# Nanobody replacements against immR

The target is the HTH-type transcriptional regulator immR from Dorea longicatena.

Target sequence (possibly one domain of the protein): MKEFSKNLKTLRAKQGLSQKELANQLHVERSTVAGWETKDRVPDAEILIRLAAVLNTSIDDLLKG

Starting nanobody, numbered sequentially along the chain: DVQLVESGGGLVQPGGSLRLSCAASGFTVSTYVMGWFRQAPGKEREFIGAINRGDGSTWYAYSEKGRFTISRDNSKNTLYLQMNSLRPEDTAVYYCAAVTPARRGIPVEMYWGQGTLVTVSS

A model of the two together, with the target as the first chain:
């Protein structure tokens, strides 16, 4: 849970994306991205696959501790 | 245009094996993140696993416990799902999915095939 939030923030910043820009890429609200980065919630697999594509990374990198 | 066509579904006895194929056109399978999902009657679509673009590393839903293997054949532009030790609970329509690469200013899109039915019954 907390690993995902840290990994997402790190990988988003590495790609140079704001929360709003990532949200637009995923067709979600900015508040949803903010929630993923601050709360104990991992999105479902459909979103995880899209995150891997947007962030040019693997699902393992998003979830690893 | 991107198109995904699943095949290989059918009737199989419990304990049996089946390999599903997902033929892709409009893109090269190694350049997209791809995955397999399934939907049993009356249930929500369930994630099975995914394969990363490039190196082809895979990630699976925990519930699969090593029964299913995702692979791809770049020369045939095809994604596979090898299913072993099948159970009646695996009865579902199986879907292949692909996610477009990220491009600045263009949101990623997810494409789905039409599905192939797998029935596990004695």
């Amino acid at each position: 849970m907390k690993e995902f939030s840290k990994n997402l923030k790190t990988l988003r910043a590495k790609q140079g994306l704001s929360q709003k820009e990532l949200a637009n890429q995923l067709h979600v609200e900015r508040s949803t991205v903010a929630g993923w980065e601050t709360k104990d919630r991992v999105p479902d697999a459909e979103i995880l696959i899209r995150l891997a594509a947007v962030l040019n990374t693997s699902i393992d990198d998003l979830l690893k501790g | 245009d991107v198109q995904l066509v699943e095949s290989g579904g059918g009737l199989v006895q419990p304990g049996g094996s089946l390999r599903l194929s997902c033929a892709a056109s409009g893109f090269t399978v190694s350049t997209y993140v791809m995955g397999w999902f399934r939907q049993a009657p009356g249930k929500e679509r369930e994630f099975i696993g995914a394969i990363n673009r490039g190196d082809g590393s895979t990630w699976y839903a925990y519930s699969e416990k090593g029964r299913f293997t995702i692979s791809r054949d770049n020369s045939k532009n095809t994604l596979y799902l090898q299913m072993n030790s099948l159970r009646p609970e695996d009865t579902a329509v199986y879907y292949c999915a692909a996610v477009t690469p990220a491009r600045r200013g263009i949101p990623v899109e997810m494409y789905w095939g039409q599905g192939t039915l797998v029935t596990v019954s004695s």

All structures and binding changes described here are computational predictions, not experimental observations.

## P107->T + E109->R

When P107->T + E109->R is introduced, the predicted complex is weaker. In the parent, here the starting nanobody, P107 of CDR3 rests against target N24, Q25 and H27, while E109 only grazes target H27. The mutant cannot be placed reliably, so loss of the proline's packing is only a plausible cause. The parent is kept.

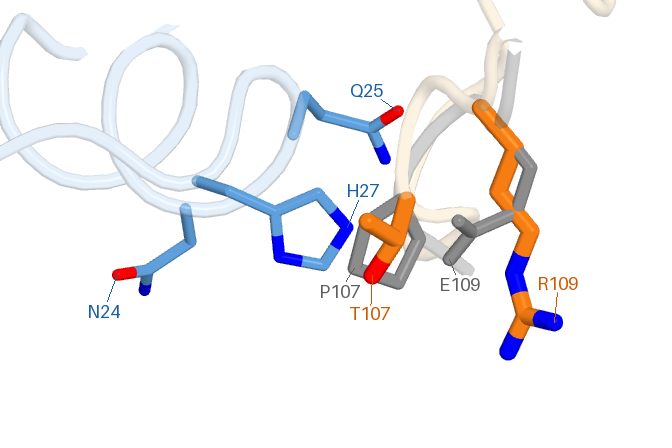
P107->T + E109->R overlaid on the parent's pose, with old side chains gray, new ones orange and target N24, Q25 and H27 blue. In every panel, a dashed line is a polar contact in that particular model; the description keeps to bonds found in a majority of the models.

## R53->H + I106->Y

Introducing R53->H + I106->Y leaves predicted affinity about unchanged. In CDR2, histidine keeps the hydrogen bond to target N56 and packs against it, but gives up arginine's contacts with target A53. Binder V33 gains packing on target A52, which may compensate. In CDR3, either residue at 106 merely brushes target Q25. Neither replacement is carried forward.

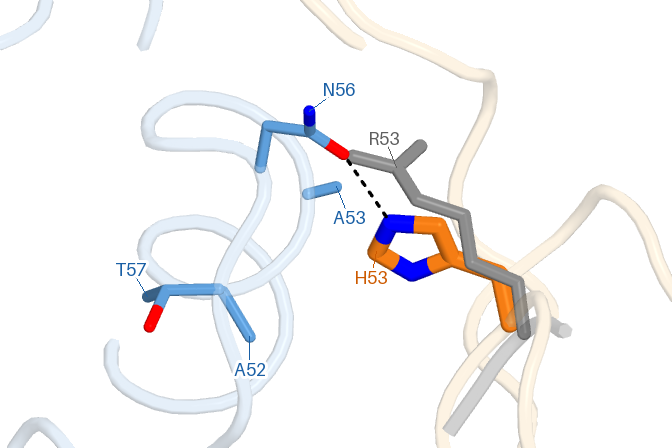
R53->H beside target A52, A53, N56 and T57.

## T58->H + P107->Y + M110->Y

Predicted binding, given T58->H + P107->Y + M110->Y, drops. In the parent, T58 of CDR2 scarcely reaches target D60, whereas P107 packs on target N24, Q25 and H27, and M110 of CDR3 on target E46. The tyrosines may be too bulky for these sites, but there is no dependable pose to check. The parent stays.

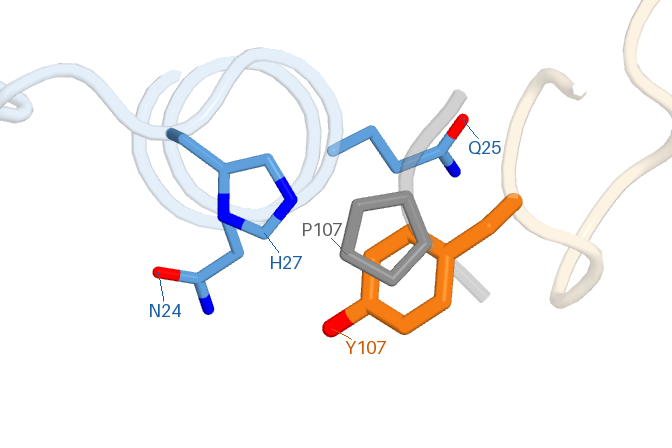
P107->Y beside target N24, Q25 and H27.

## V108->D + E109->T

V108->D + E109->T, applied to the parent, yields a binder predicted to be about equivalent. In CDR3, D108 keeps valine's backbone hydrogen bond with target Q25. It trades packing on target R50 and V54 for a salt bridge to R50, packing on L26 and a backbone hydrogen bond to H27. Binder T109 makes no lasting contact. The cost of partly burying a charge may cancel the gains, and the mutant is not adopted.

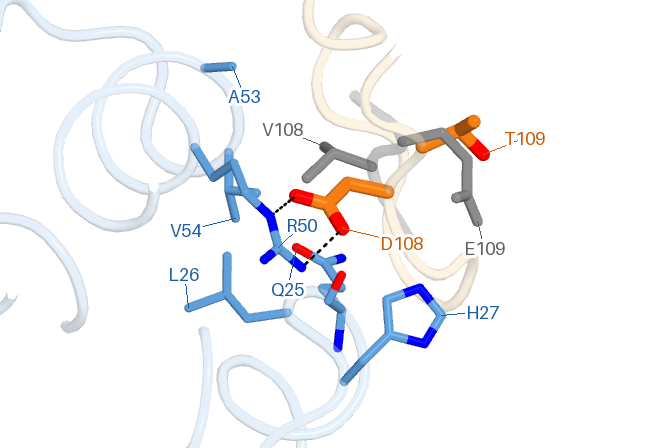
V108->D + E109->T with target Q25, L26, H27, R50 and V54.

## R53->Q + A102->L + R104->Y

With R53->Q + A102->L + R104->Y, the modelled complex is tighter. Binder Q53 preserves the hydrogen bonds to target N56 and the A53 backbone. In CDR3, L102 reaches target Q25 as well as V54, while Y104 has no stable contact.

Elsewhere, binder V108 adds a backbone hydrogen bond to target Q25 as R103 loses one, and M110 takes over from binder A50 against target I49. Leucine's larger nonpolar surface may help, though its effect is not isolated. This mutant becomes the parent.

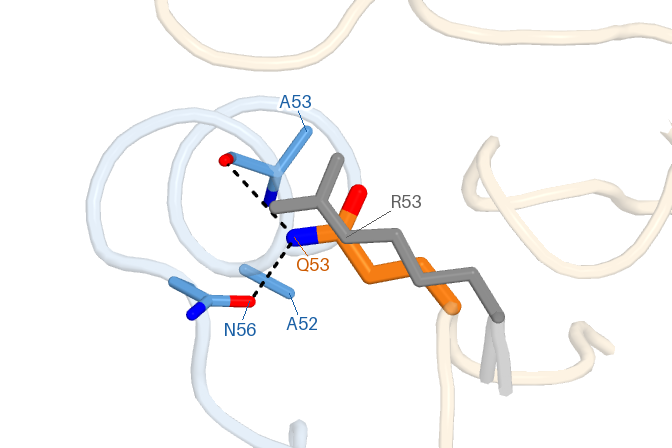
R53->Q beside target A52, A53 and N56.

## V29->I + Y32->W

Introducing V29->I + Y32->W increases predicted affinity. Neither CDR1 position touches the target consistently, before or after, so the contacts do not explain the gain. Both replacements are carried forward.

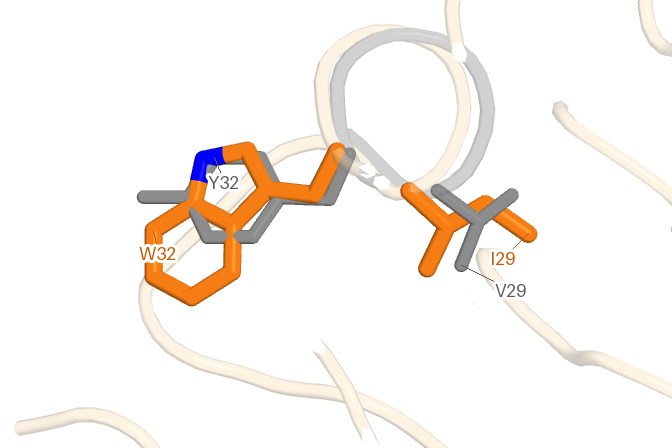
V29->I + Y32->W, with no target residue near enough to draw.

## A50->Y + N52->S + R103->A

Given A50->Y + N52->S + R103->A, computed binding drops sharply. In the parent's CDR2, A50 lies just within reach of target I49 and I59, and N52 packs on target S58. In CDR3, the R103 backbone again bonds to target Q25. Tyrosine may not fit the space alanine occupies, but the mutant's placement is too uncertain to tell. The parent is retained.

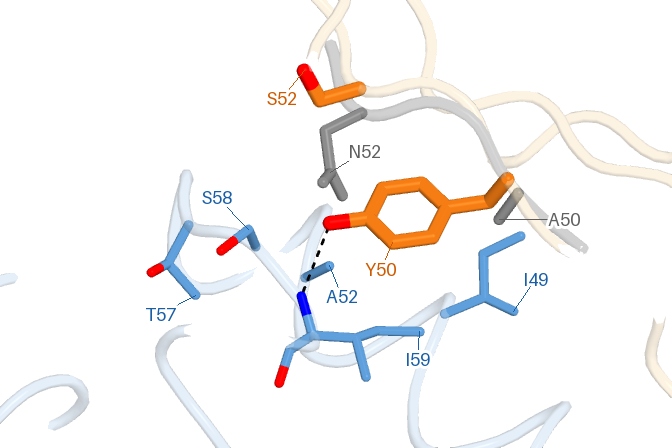
A50->Y + N52->S with target I49, A52, T57, S58 and I59.

## T100->Y + R103->A

Applying T100->Y + R103->A yields a much looser predicted binder. The parent's T100, in CDR3, only skims target A53, and R103 bonds to target Q25 through its backbone, which alanine could in principle also do. Crowding by tyrosine or a changed loop shape is possible, but no trustworthy pose emerges. Both replacements are discarded.

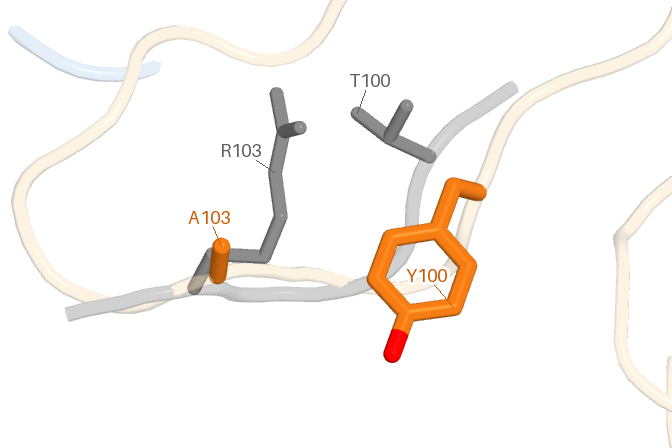
T100->Y + R103->A, with no target residue close enough to show.

## N52->T + V108->T

When N52->T + V108->T is introduced, the predicted complex is tighter. Binder T52 packs on target S58 as asparagine does. T108 keeps the backbone pairing with target Q25 and the packing on V54, and now also hydrogen-bonds to target R50 and, by its backbone, H27. Binder Q53 gains a bond to the target A52 backbone, and L102 extends onto target Q15 and L17.

Threonine has valine's branched shape with a hydroxyl in place of one methyl, which may suit the partly polar site around 108. The two replacements share the credit, and this mutant becomes the parent.

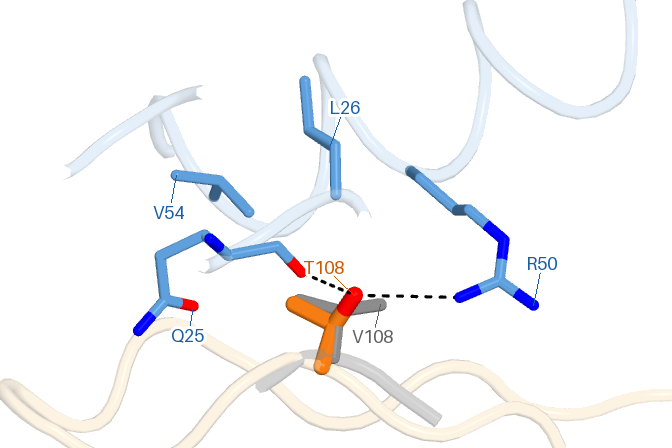
V108->T beside target Q25, L26, R50 and V54.

## Q53->V + P107->K + T108->N

Introducing Q53->V + P107->K + T108->N greatly decreases predicted affinity. Binder V53 has no polar side chain and loses the bonds to target A52, A53 and N56. K107 touches only target H27, and binder L102 and Y104 lose contacts around target Q15 and L17. N108 retains most of threonine's interactions, so the other two replacements look the likelier causes. The parent stays.

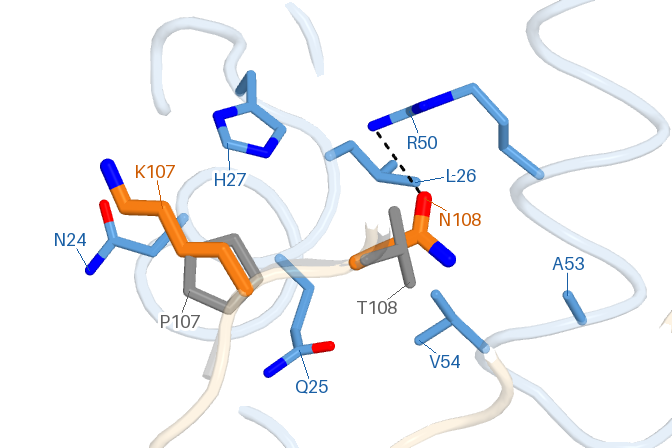
P107->K + T108->N with target N24, Q25, H27, R50 and V54.

## V33->L + L102->S + P107->N

Modelled binding, given V33->L + L102->S + P107->N, falls steeply. In the parent, V33 of CDR1 sits on target A52 and A53, L102 covers target Q15, L17, Q25 and V54, and P107 lies on target N24, Q25 and H27. Disturbing three packing sites together probably accounts for the loss, although the mutant has no reliable pose. It is not kept.

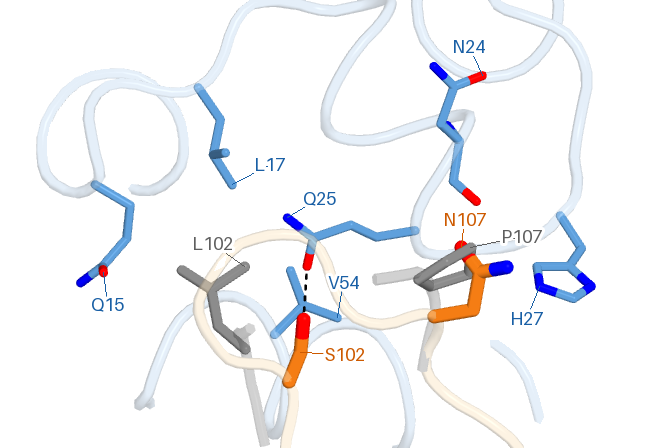
L102->S + P107->N with target Q15, L17, N24, Q25, H27 and V54.

## T58->R + W59->L + M110->E

T58->R + W59->L + M110->E yields a binder expected to be much looser. The parent's T58 is peripheral, but W59 of CDR2 spans target A45, L48, I59 and L63, and M110 lies on target I49 and R50. The mutant's binding mode is unresolved. Leucine presumably covers less of the hydrophobic patch, and glutamate may put a charge against target I49. The parent is unchanged.

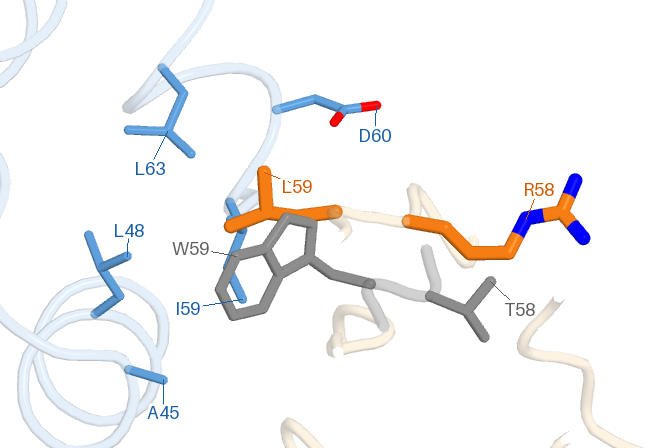
T58->R + W59->L with target A45, L48, I59, D60 and L63.

## Q53->R + L102->S + T108->V

With Q53->R + L102->S + T108->V, the computed complex is far weaker. Binder R53 bonds only to the target A53 backbone, and V108 loses the hydrogen bonds to target H27 and R50. S102 exchanges all of leucine's packing for a hydrogen bond to target Q25. Binder V33, F37 and W59 also shed some packing, suggesting that the disturbance spreads across the interface. None of the replacements is kept.

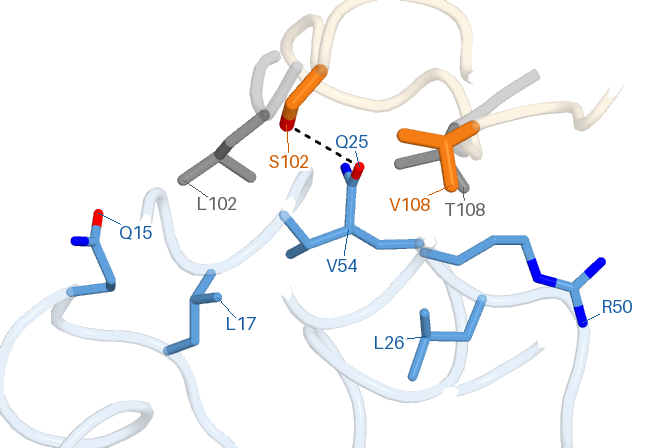
L102->S + T108->V with target Q15, L17, Q25, L26, R50 and V54.

## T100->S + L102->S + I106->A

Introducing T100->S + L102->S + I106->A strongly reduces predicted affinity. Binder S100 remains marginal. S102 bonds to target Q25 and touches V54 but no longer reaches Q15 or L17. In CDR3, positions 103 and 106 lose their backbone bonds to target Q25, while Y104 and Q53 lose bonds to target Q15 and A53, respectively. The smaller side chains may support the loop less well. The parent is retained.

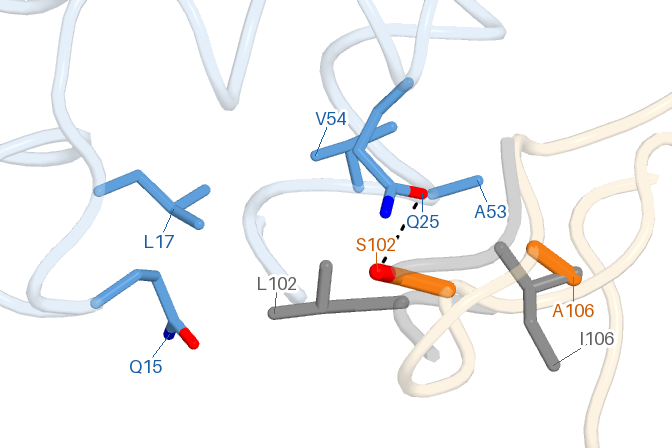
L102->S + I106->A with target Q15, L17, Q25, A53 and V54.

## W59->V + I106->Y

Predicted binding, given W59->V + I106->Y, drops a long way. Binder V59 reaches only target I59, leaving A45, L48 and L63, and binder P107 slips off target N24. Y106 keeps the backbone bond to target Q25 and also appears in an earlier neutral mutant, so losing tryptophan's broad ring is the likelier cause. The parent stays.

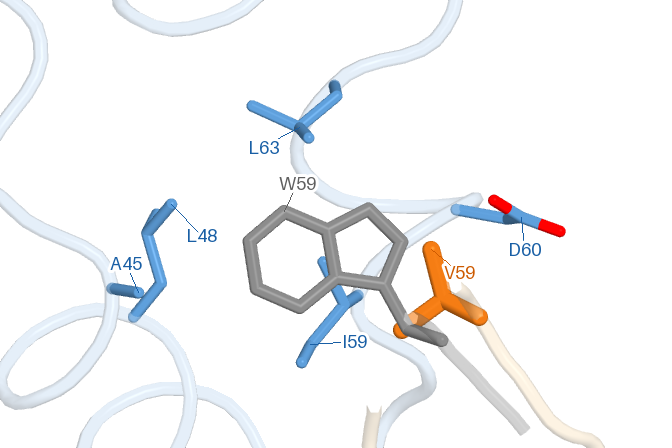
W59->V beside target A45, L48, I59, D60 and L63.

## S57->H + M110->Q

Applied to the parent, S57->H + M110->Q yields a far looser modelled binder. The parent's S57, in CDR2, hardly meets target S58, while M110 packs on target I49 and R50. Glutamine is close to methionine in length but polar, so it may suit that surface poorly. Without a credible pose, histidine cannot be ruled out. Neither replacement is adopted.

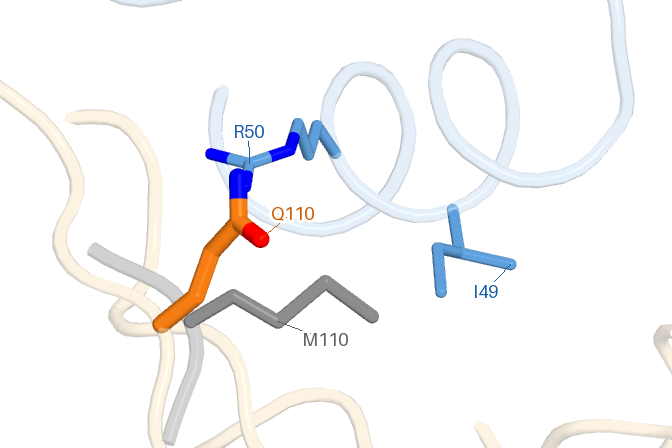
M110->Q overlaid on the parent's pose, with target I49 and R50.

## L102->T + M110->W

When L102->T + M110->W is introduced, the predicted complex is much weaker. Threonine may be too short to span target Q15, L17, Q25 and V54 as leucine does, and tryptophan too large for methionine's place on target I49 and R50. The mutant's pose is too uncertain to test either idea. The parent is kept.

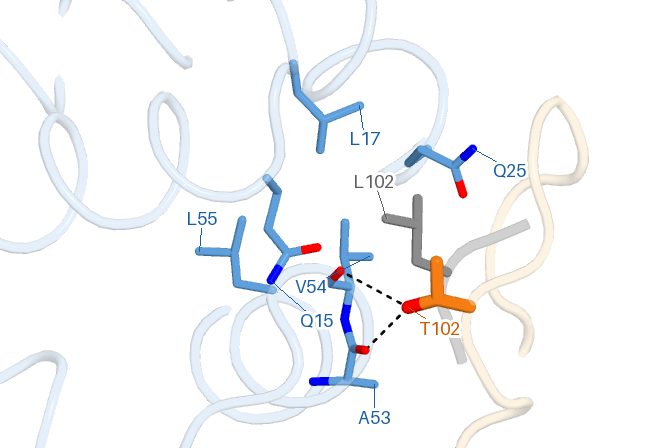
L102->T beside target Q15, L17, Q25 and V54.

## The best design and what the predictions favor

The best design carries V29->I + Y32->W + N52->T + R53->Q + A102->L + R104->Y + V108->T. It is predicted to bind far better than the start, with moderate confidence in its interface.

Its sequence: DVQLVESGGGLVQPGGSLRLSCAASGFTISTWVMGWFRQAPGKEREFIGAITQGDGSTWYAYSEKGRFTISRDNSKNTLYLQMNSLRPEDTAVYYCAAVTPLRYGIPTEMYWGQGTLVTVSS

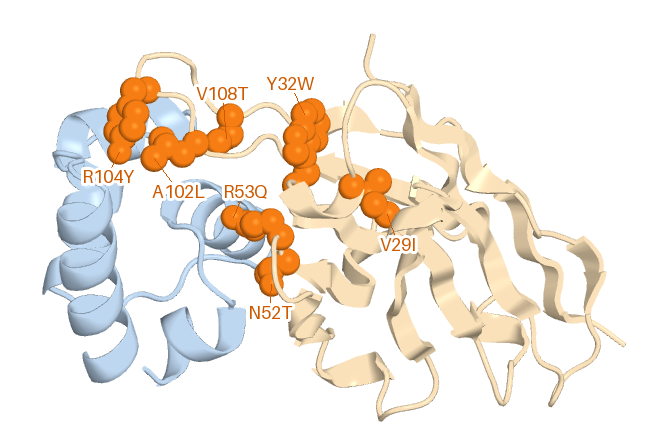
The whole final complex, with the target pale blue, the binder pale orange and side chains that differ from the start as orange spheres.

The predictions favor nonpolar cover over the target's helices. A large aromatic at binder 59 spans target A45, L48, I59 and L63, and leucine at 102 bridges target L17 and V54. Binder F37, F47, V99 and M110 surround target I49, V33 covers target A52 and A53, and framework R45 forms a salt bridge with target E46.

They also favor neutral hydrogen-bonding side chains at two binder positions: glutamine at 53 for target N56 and the nearby backbone, and threonine at 108 for target Q25 and R50. The CDR3 backbone holds target Q25, with P107 packed alongside. Binder I29 and W32 help as a pair without steady contact.

The changes to avoid, all inferred from combined replacements, are shrinking W59, putting a small polar residue at 102, replacing P107, making 110 polar or aromatic, removing the polar group at 53, and placing tyrosine at 50 or 100.